# Substitutions in a minibinder against the DagR EIIA domain

Target, the PTS EIIA type-4 domain of the transcriptional regulatory protein DagR from Salmonella typhimurium: DCGVILIAHGATTATSQAQYVNRVLERELFSAIDMPFEQSVHDTLETLTQMIQTRQYRRLILLVDIGSLIHFGSTISKLFQIDVLLMPNITLTSLLEVGLDLSYETSDLPQLTALLQSKNIPCQLCTPQQENGGKVL

Starting design, a minibinder of 80 residues: SEEERVKEQQEKVDEIREELLENVINGDPSEEELEEFEILLNDAVSYLEELAKESPAFAGVLEDIRVLRGIFEFVMENRQ

The predicted pose of the binder on its target:
Amino acid sequence: DCGVILIAHGATTATSQAQYVNRVLERELFSAIDMPFEQSVHDTLETLTQMIQTRQYRRLILLVDIGSLIHFGSTISKLFQIDVLLMPNITLTSLLEVGLDLSYETSDLPQLTALLQSKNIPCQLCTPQQENGGKVL
Amino acid sequence: SEEERVKEQQEKVDEIREELLENVINGDPSEEELEEFEILLNDAVSYLEELAKESPAFAGVLEDIRVLRGIFEFVMENRQ
């Protein structure tokens, strides 16, 4: 399975955005991890790794609001030996647009990456074989 | 065979990866446990560095363990 996880700063920011977009799309596409003010980057990583293990994702689309979390893409890819499509700097408006593209449930992350990049949507495909992780364009 | 030796080392690296995930990232390790894991990790890197000097077949396994060391350092920097 492919997971679609949004991480955002704020006590309920990611949850609220995911609920809104899932309602608009009429499907339970996005899962959310909130990163409240007092939560460390490590606590957020722990929550993320636990979610991946529990749900046994074999591929991941990871959306983050602030680019400082960009290392999560390569870190998760290496830890779990799975492909991770990292999408930085997500806002509510861009989340709705991307959610429509993701609603087709493409099973081919490289193809999805190319599609999103053709629309000038920043994203980076991280794979276990990349020495330094991918770069966000 | 060399292929079997490489596979054996990859299996050891896989065990270290699981330990990093389960005991360091997802666990609640003591300072002593973190120090022990760091020693284990550095010893593995040093051993594989020697193997890779003798045979390029180990280069991939060496890179894998170096990535895990980088992840450990990232985790330690962000536990504060």

The site lay mainly on two helical stretches of the target, one running from Val41 to Gln53 and the other including Phe72, Thr75, Lys78, Leu79 and Phe80. From helix 1 of the starting binder, Arg17, Leu20 and Ile25 gathered around target Leu79, Leu21 lay against target Phe80, and Glu22 and Asn26 hydrogen-bonded to target Gln53. Binder helix 3 met the target through Val67, Ile71, Phe74 and Asn78.

All structures and changes in binding described here were computed, and none was measured. Each round altered the parent, meaning the best design up to that point, and was judged against it.

## Round 1: V67D/L68I

The V67D/L68I variant, changed in helix 3, ranked about level with the parent and was not kept. Binder Val67 had rested against target Lys78. The variant docked in a different pose, with Asp67 touching target Val41 and hydrogen-bonding to target Ser68. Binder position 68 made no lasting contact as either leucine or isoleucine. The aspartate thus found a polar partner, but in an arrangement with no predicted advantage.

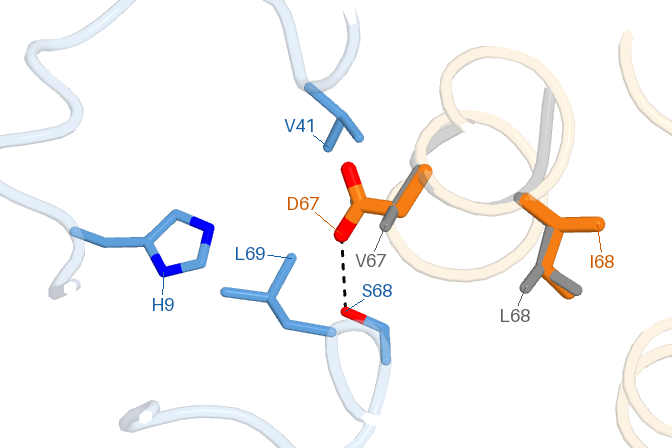
V67D/L68I near target His9, Val41, Ser68 and Leu69, with the old binder laid onto the new pose, old side chains in gray, new ones in orange and target residues in blue. Each close-up shows one of several predicted models, with close polar atoms joined by dashes; the discussion ignores those that don't recur across predictions.

## Round 2: L21I

L21I in helix 1 made little difference to the ranking, so the parent stayed. Binder Leu21 had lain against target Thr49, Gln53 and Phe80. Isoleucine is similarly hydrophobic but branches closer to the backbone. The variant could not be placed reliably on the target, leaving it unclear whether those contacts survived.

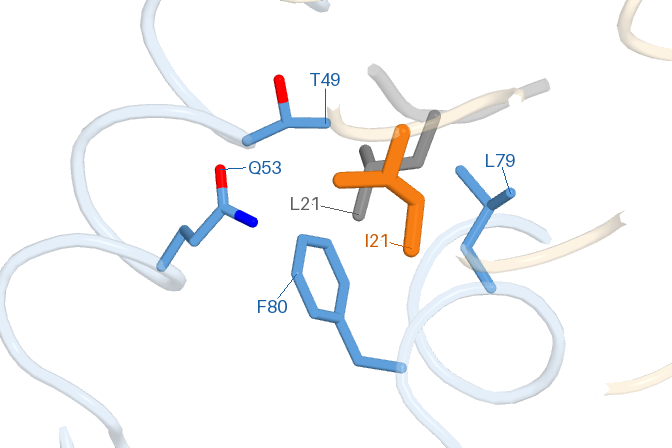
L21I with target Thr49, Gln53, Leu79 and Phe80.

## Round 3: I25T

With I25T in helix 1, predicted binding was essentially unchanged, and the substitution was set aside. Binder Ile25 had touched target Leu45 and Leu79 and made a backbone hydrogen bond to target His42. Threonine offers less nonpolar surface to those leucines, yet no cost showed. The modelled pose was too uncertain to explain why.

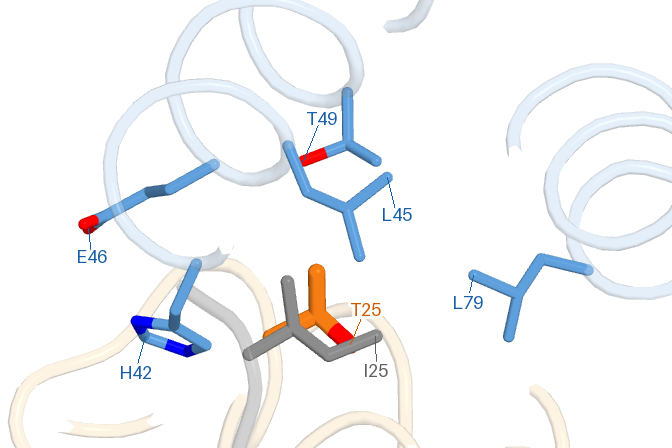
I25T with target His42, Leu45, Glu46, Thr49 and Leu79.

## Round 4: R17T

R17T in helix 1 gave a poorer predicted binder and was dropped. Binder Arg17 had stretched across target Leu79 and Gln81. No dependable pose emerged for the variant, but threonine is probably too short to cover the same surface, and it is also less suited to a helix.

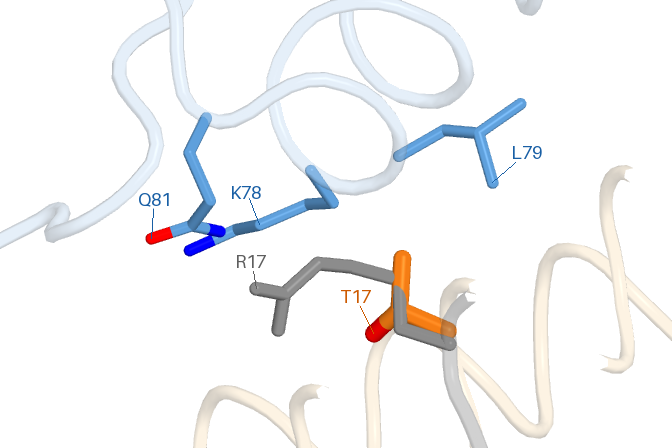
R17T with target Lys78, Leu79 and Gln81.

## Round 5: N26D/V67N

The pair N26D/V67N ranked lower, and the parent was retained. In helix 1, binder Asn26 had hydrogen-bonded to target Thr49 and Gln53, while Val67 in helix 3 had met target Lys78. Aspartate at 26 gives up the amide's ability to donate hydrogen bonds, and asparagine at 67 trades nonpolar surface for a neutral polar group. Either could have mattered, and the doubtful placement of the variant did not separate them.

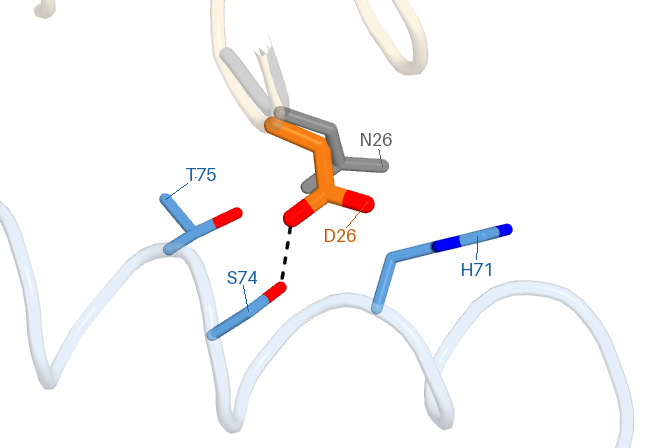
N26D with target His71, Ser74 and Thr75, the old binder laid onto the new pose.

## Round 6: L21K

L21K was expected to hurt binding and was not adopted. It put a charged, flexible side chain where binder Leu21 had met target Thr49, Gln53 and Phe80. This parent may have been unable to hold the lysine where its charge had a partner, although there was no trustworthy structure in which to check that idea.

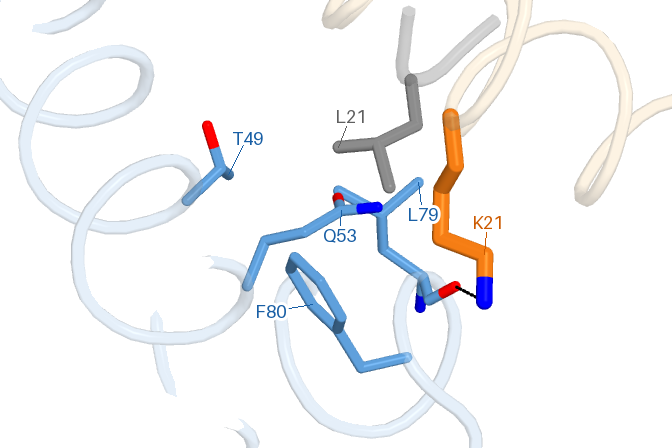
L21K with target Thr49, Gln53, Leu79 and Phe80.

## Round 7: I71V

After I71V in helix 3, the design ranked much as before, and isoleucine stayed. Binder Ile71 had reached target Thr75 and Leu79, whereas the shorter valine reached only Thr75. Elsewhere, binder Arg17 gained a hydrogen bond to the backbone of target Lys78, binder Asp64 formed a salt bridge with that lysine, and binder Phe74 met target Leu45. Binder Ile25 lost its backbone hydrogen bond to target His42, and binder Asn78 left target Val41. These gains and losses may have cancelled.

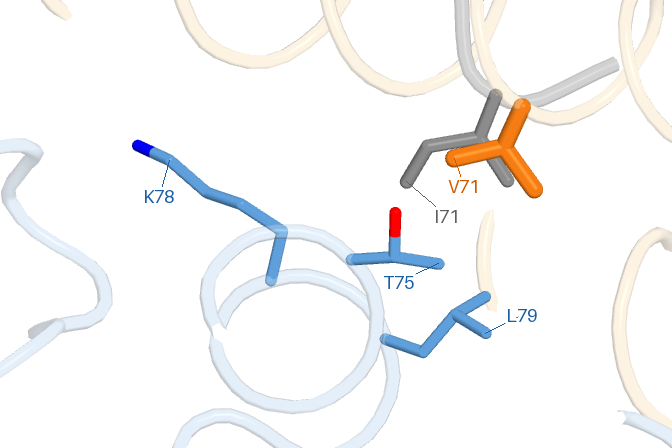
I71V with target Thr75, Lys78 and Leu79.

## Round 8: G60P/V67D

G60P/V67D, both in helix 3, produced a far better predicted binder, which became the parent. Binder Val67 had simply leaned on target Lys78. Asp67 preserved that contact and added a salt bridge, pairing its carboxylate with the lysine's positive charge. Binder Arg17 also gained a hydrogen bond to the backbone of the same lysine.

Binder position 60 had no consistent contact before or after. Replacing flexible glycine with rigid proline may have steadied the backbone there and helped position the helix. The salt bridge is a plausible contributor, but Asp67 had brought no gain alongside L68I in round 1, and Pro60 was never tried alone. The credit therefore belongs to the pair.

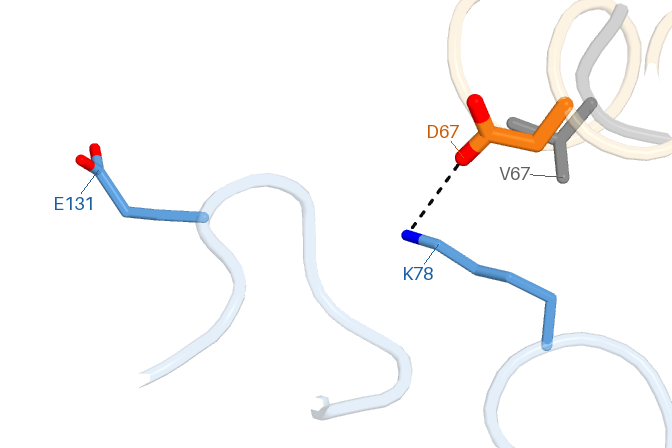
V67D with target Lys78 and Glu131.

## Round 9: L21K

On the parent carrying Pro60 and Asp67, L21K was neutral in the ranking and was not kept. Binder Leu21 had touched target Thr49 and Phe80. Lys21 lay along target Leu79 and Phe80 and hydrogen-bonded to the Leu79 backbone. Lysine can pack with its carbon chain while its tip donates a hydrogen bond, which may have made up for the missing leucine here, unlike in round 6.

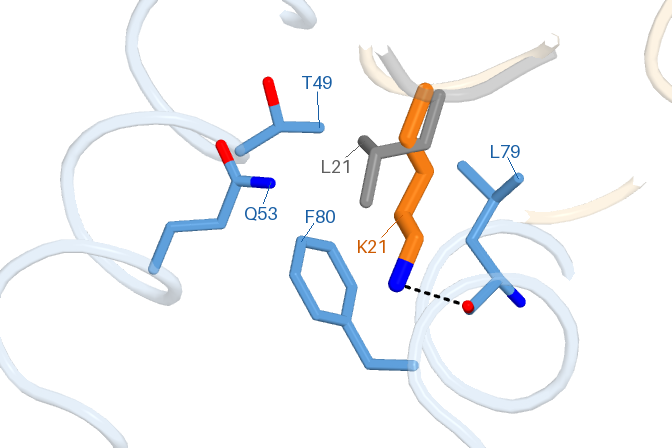
L21K beside target Thr49, Gln53, Leu79 and Phe80.

## Round 10: L21I

L21I again ranked about the same as its parent, which remained in place. Where binder Leu21 had met target Thr49 and Phe80, Ile21 met Gln53, Leu79 and Phe80. Its neighbours adjusted: binder Arg17 exchanged packing against target Leu79 for a hydrogen bond to its backbone, binder Ile25 shifted from target Leu45 to Glu46 and Thr49, and binder Asn26 lost its hydrogen bond to target Thr49. Helix 1 appeared to have more than one comparable way to sit.

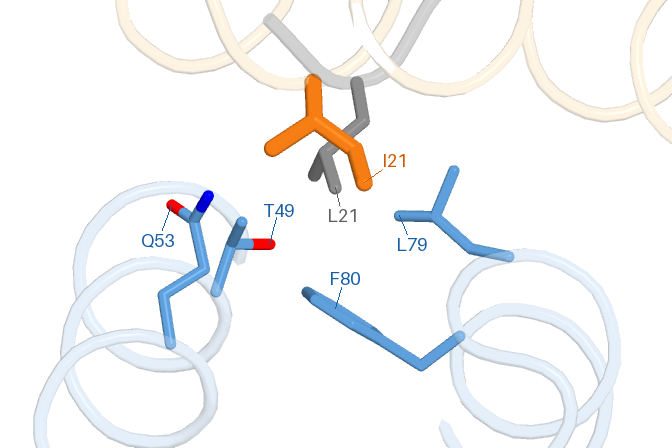
L21I beside target Thr49, Gln53, Leu79 and Phe80.

## Round 11: D67Q/F74Y

The D67Q/F74Y variant, changed in helix 3, ranked far lower and was discarded. Binder Gln67 still touched target Lys78, but a hydrogen bond replaced the salt bridge. Binder Phe74 had contacted target His71 and Phe72, and Tyr74 retained only His71. Binder Ile25 also lost target Leu45, while binder Gln80 gained contact with target Ser40 and a hydrogen bond to target Asp43.

Losing the charge pair is a reasonable explanation. However, the tyrosine hydroxyl may also have been unwelcome beside a nonpolar patch, and the two effects were not separated.

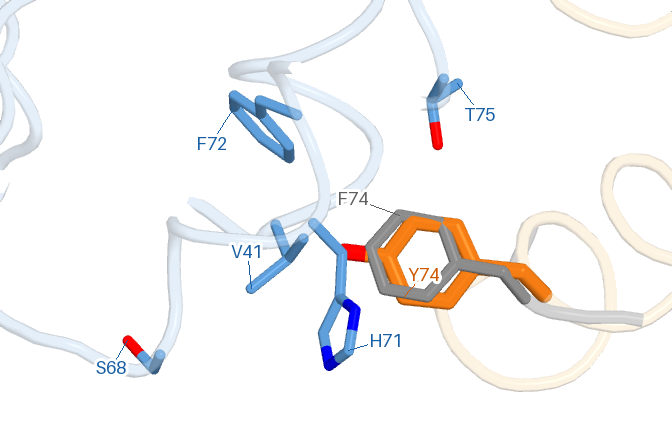
F74Y with target Val41, Ser68, His71, Phe72 and Thr75.

## Round 12: N26M

N26M in helix 1 was expected to help slightly and was carried forward. Binder Asn26 had hydrogen-bonded to target Thr49 and Gln53. Met26 instead lay across Thr49, Gln50 and Gln53, and binder Ile25 gained contact with target Thr49 as well. Threonine and glutamine have carbon surfaces as well as polar groups, and covering them with a long, flexible side chain seemed worth a little more than the short asparagine's hydrogen bonds.

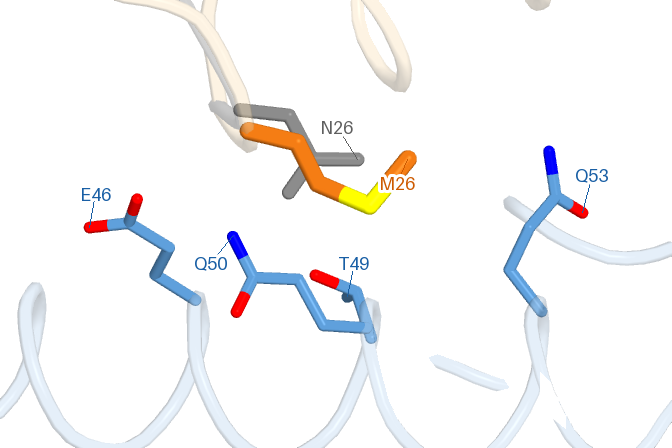
N26M with target Glu46, Thr49, Gln50 and Gln53.

## Round 13: L20Y

L20Y in helix 1 made a far poorer predicted binder, so leucine was retained. Binder Leu20 had rested on target Leu79, in the middle of the hydrophobic cluster. A larger, rigid ring with a hydroxyl may have crowded that cluster or disturbed the binder's own packing. The variant had no reliable pose to confirm either possibility.

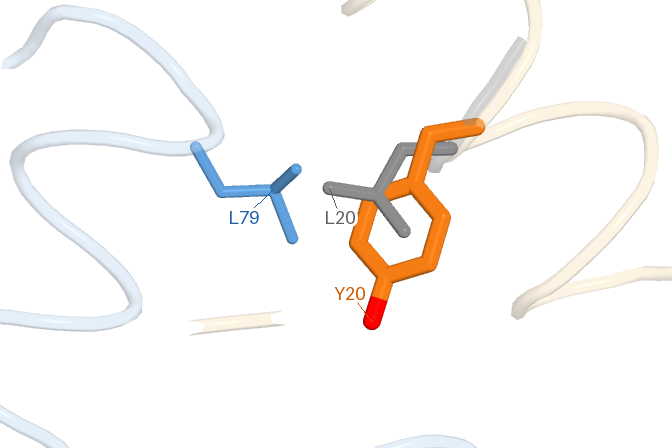
L20Y with target Leu79.

## Round 14: L21K

On the parent that now included Met26, L21K ranked higher, and the variant became the new parent. As in round 9, the leucine's contacts with target Thr49 and Phe80 gave way to lysine packing against target Leu79 and Phe80, with a hydrogen bond to the Leu79 backbone. Binder Phe74 additionally reached target Leu45.

The same substitution had ranked lower in round 6 and level in round 9, and only N26M distinguished this parent from that of round 9. Perhaps, with binder Met26 and Ile25 covering target Thr49, the leucine had become dispensable there and the lysine's hydrogen bond was a net gain. The lysine's own contacts did not explain the difference.

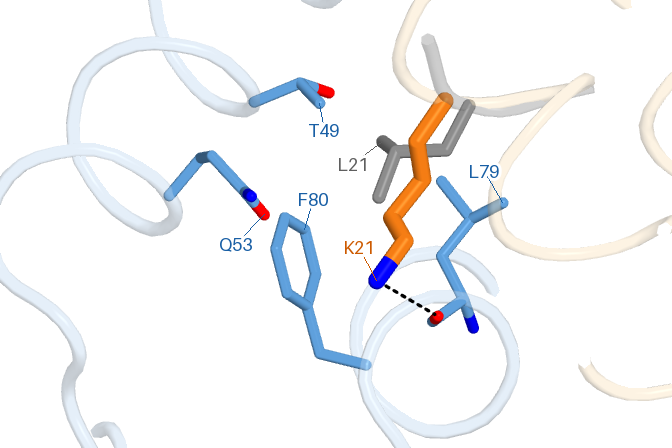
L21K shown with target Thr49, Gln53, Leu79 and Phe80.

## Round 15: D64S/R79Y

D64S/R79Y in helix 3 left the ranking about where it was, and neither substitution was kept. Binder Asp64 had only grazed target Gln81, and Ser64 made no persistent contact. Binder Tyr79 lay against target His42, as the arginine had. Binder Ala59 gained packing and a backbone hydrogen bond with target Asn132, and binder Glu63 was no longer near the like charge of target Glu131. Neither of these peripheral changes came with a predicted benefit.

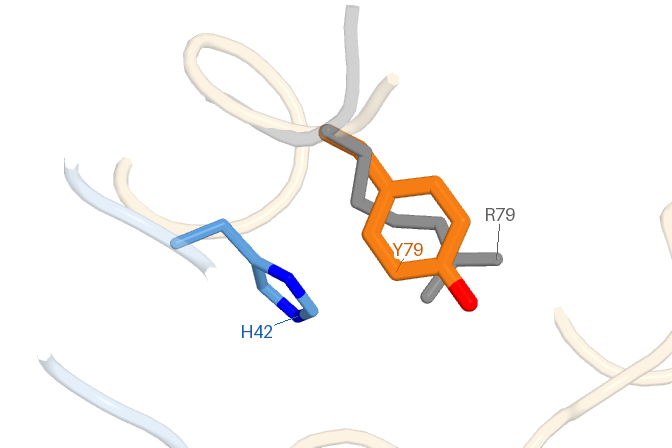
R79Y with target His42.

## Round 16: I39R

I39R in helix 2 was expected neither to help nor to hurt, and the parent stood. Neither side chain made regular contact with the target, which probably explains why so large a chemical change was tolerated. Contacts from binder Ile25 to target Leu45 and from binder Phe74 to target Val41 disappeared, as did the close approach of binder Glu63 to target Glu131.

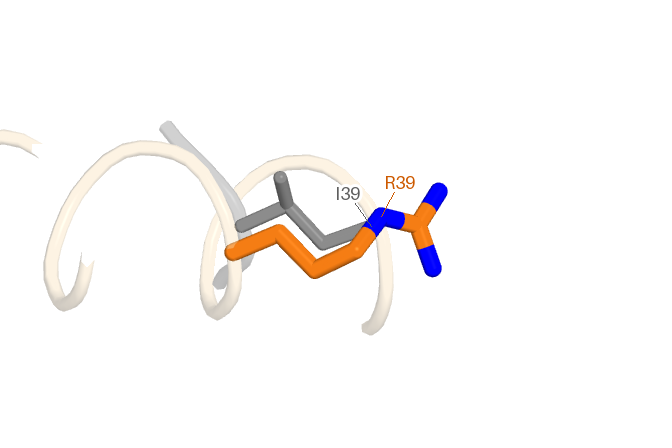
I39R, with no target residue close enough to be drawn.

## Round 17: F74I

F74I in helix 3 gave a comparable predicted binder and was not taken forward. Binder Phe74 had sat against target Val41, Leu45 and Phe72, whereas Ile74 had no stable contact, and binder Asn78 lost target Val41 too. Meanwhile, binder Lys21 reached target Thr49, and binder Glu63 left target Glu131 to touch target Gly133 and hydrogen-bond to the backbone of Gly134. Those changes may have compensated, or the ring may have contributed less than its contacts suggested.

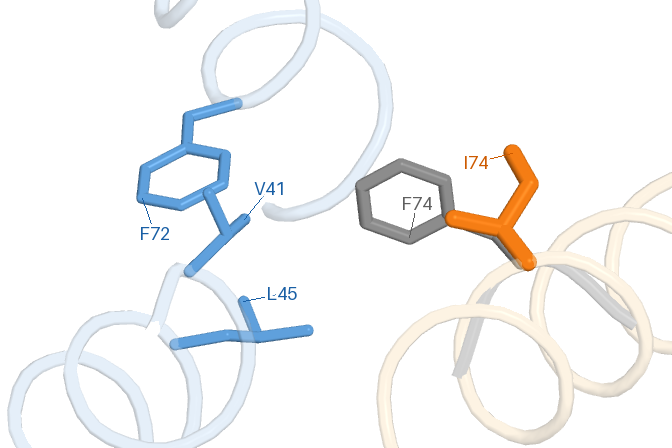
F74I with target Val41, Leu45 and Phe72.

## Round 18: R79L

The ranking hardly moved with R79L, near the end of helix 3, and arginine stayed. The new leucine touched target His42, just as arginine and tyrosine had, suggesting that this contact was undemanding. Binder Gln10, Ala59 and Pro60 picked up contacts with target Lys135, Leu137 and Gln129, respectively, and binder Glu63 moved clear of target Glu131. On the other side of the balance, binder Met26 lost target Gln53 and binder Phe74 lost target Leu45.

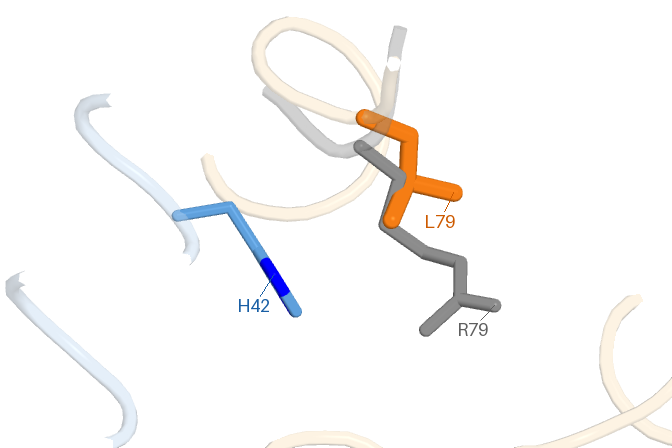
R79L with target His42.

## Round 19: M26K

M26K in helix 1 ranked on a par with the parent, which kept its methionine. Binder Met26 had covered target Thr49, Gln50 and Gln53. Lys26 still lay against Thr49 and Gln53 and hydrogen-bonded to both glutamines. Binder Ile25 regained its backbone hydrogen bond to target His42 but lost target Thr49, binder Phe74 traded target Val41 for His71, and binder Glu63 parted from target Glu131. The tie suggested that a long, flexible chain suited position 26 with either a nonpolar or a positive tip.

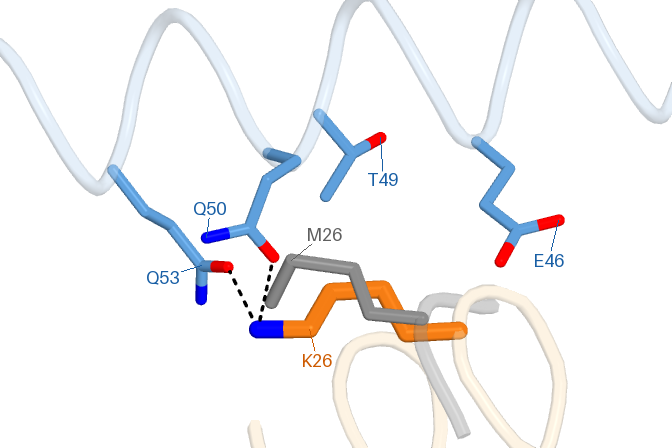
M26K with target Glu46, Thr49, Gln50 and Gln53.

## The final design

The best design overall was the variant from round 14, carrying L21K/N26M/G60P/V67D. It ranked far higher than the start, and its interface was predicted with confidence.

Final sequence: SEEERVKEQQEKVDEIREELKENVIMGDPSEEELEEFEILLNDAVSYLEELAKESPAFAPVLEDIRDLRGIFEFVMENRQ

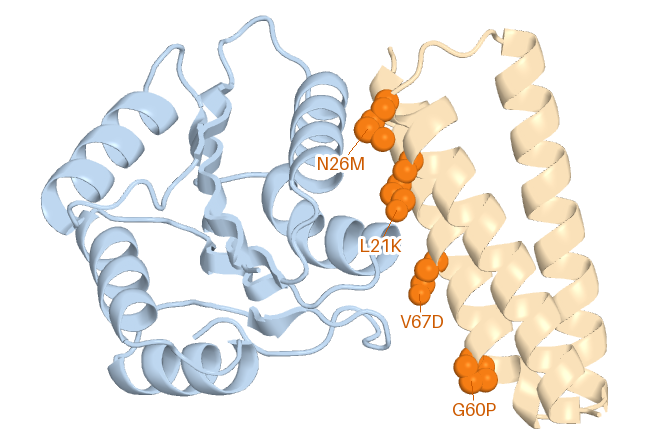
The whole final complex, with the target in pale blue, the binder in pale orange and the side chains that differ from the start as orange spheres.

## What this target wants from a binder

The predictions favored nonpolar surface around target Leu79, supplied by binder Leu20, Ile25 and Ile71 and the long side chains of Arg17 and Lys21. They argued against shortening position 17 to threonine, and strongly against enlarging position 20 to tyrosine. Smaller residues at 25 and 71 were tolerated in the starting design but offered nothing extra.

On helix 3, they favored an aspartate at binder position 67 facing target Lys78, together with proline at 60. That pair gave the largest predicted gain and is best kept together. The combinations D67Q/F74Y and N26D/V67N ranked as ones to avoid.

Over target Thr49, Gln50 and Gln53, the preference was a mild one for a long side chain at binder position 26, either methionine or lysine. Lysine at binder position 21, hydrogen-bonding to the backbone of target Leu79, was expected to help only once Pro60, Asp67 and Met26 were all present. Binder positions 39, 64 and 79 appeared permissive, position 74 accepted isoleucine, and variants that added contacts with the target's C-terminal stretch ranked no higher.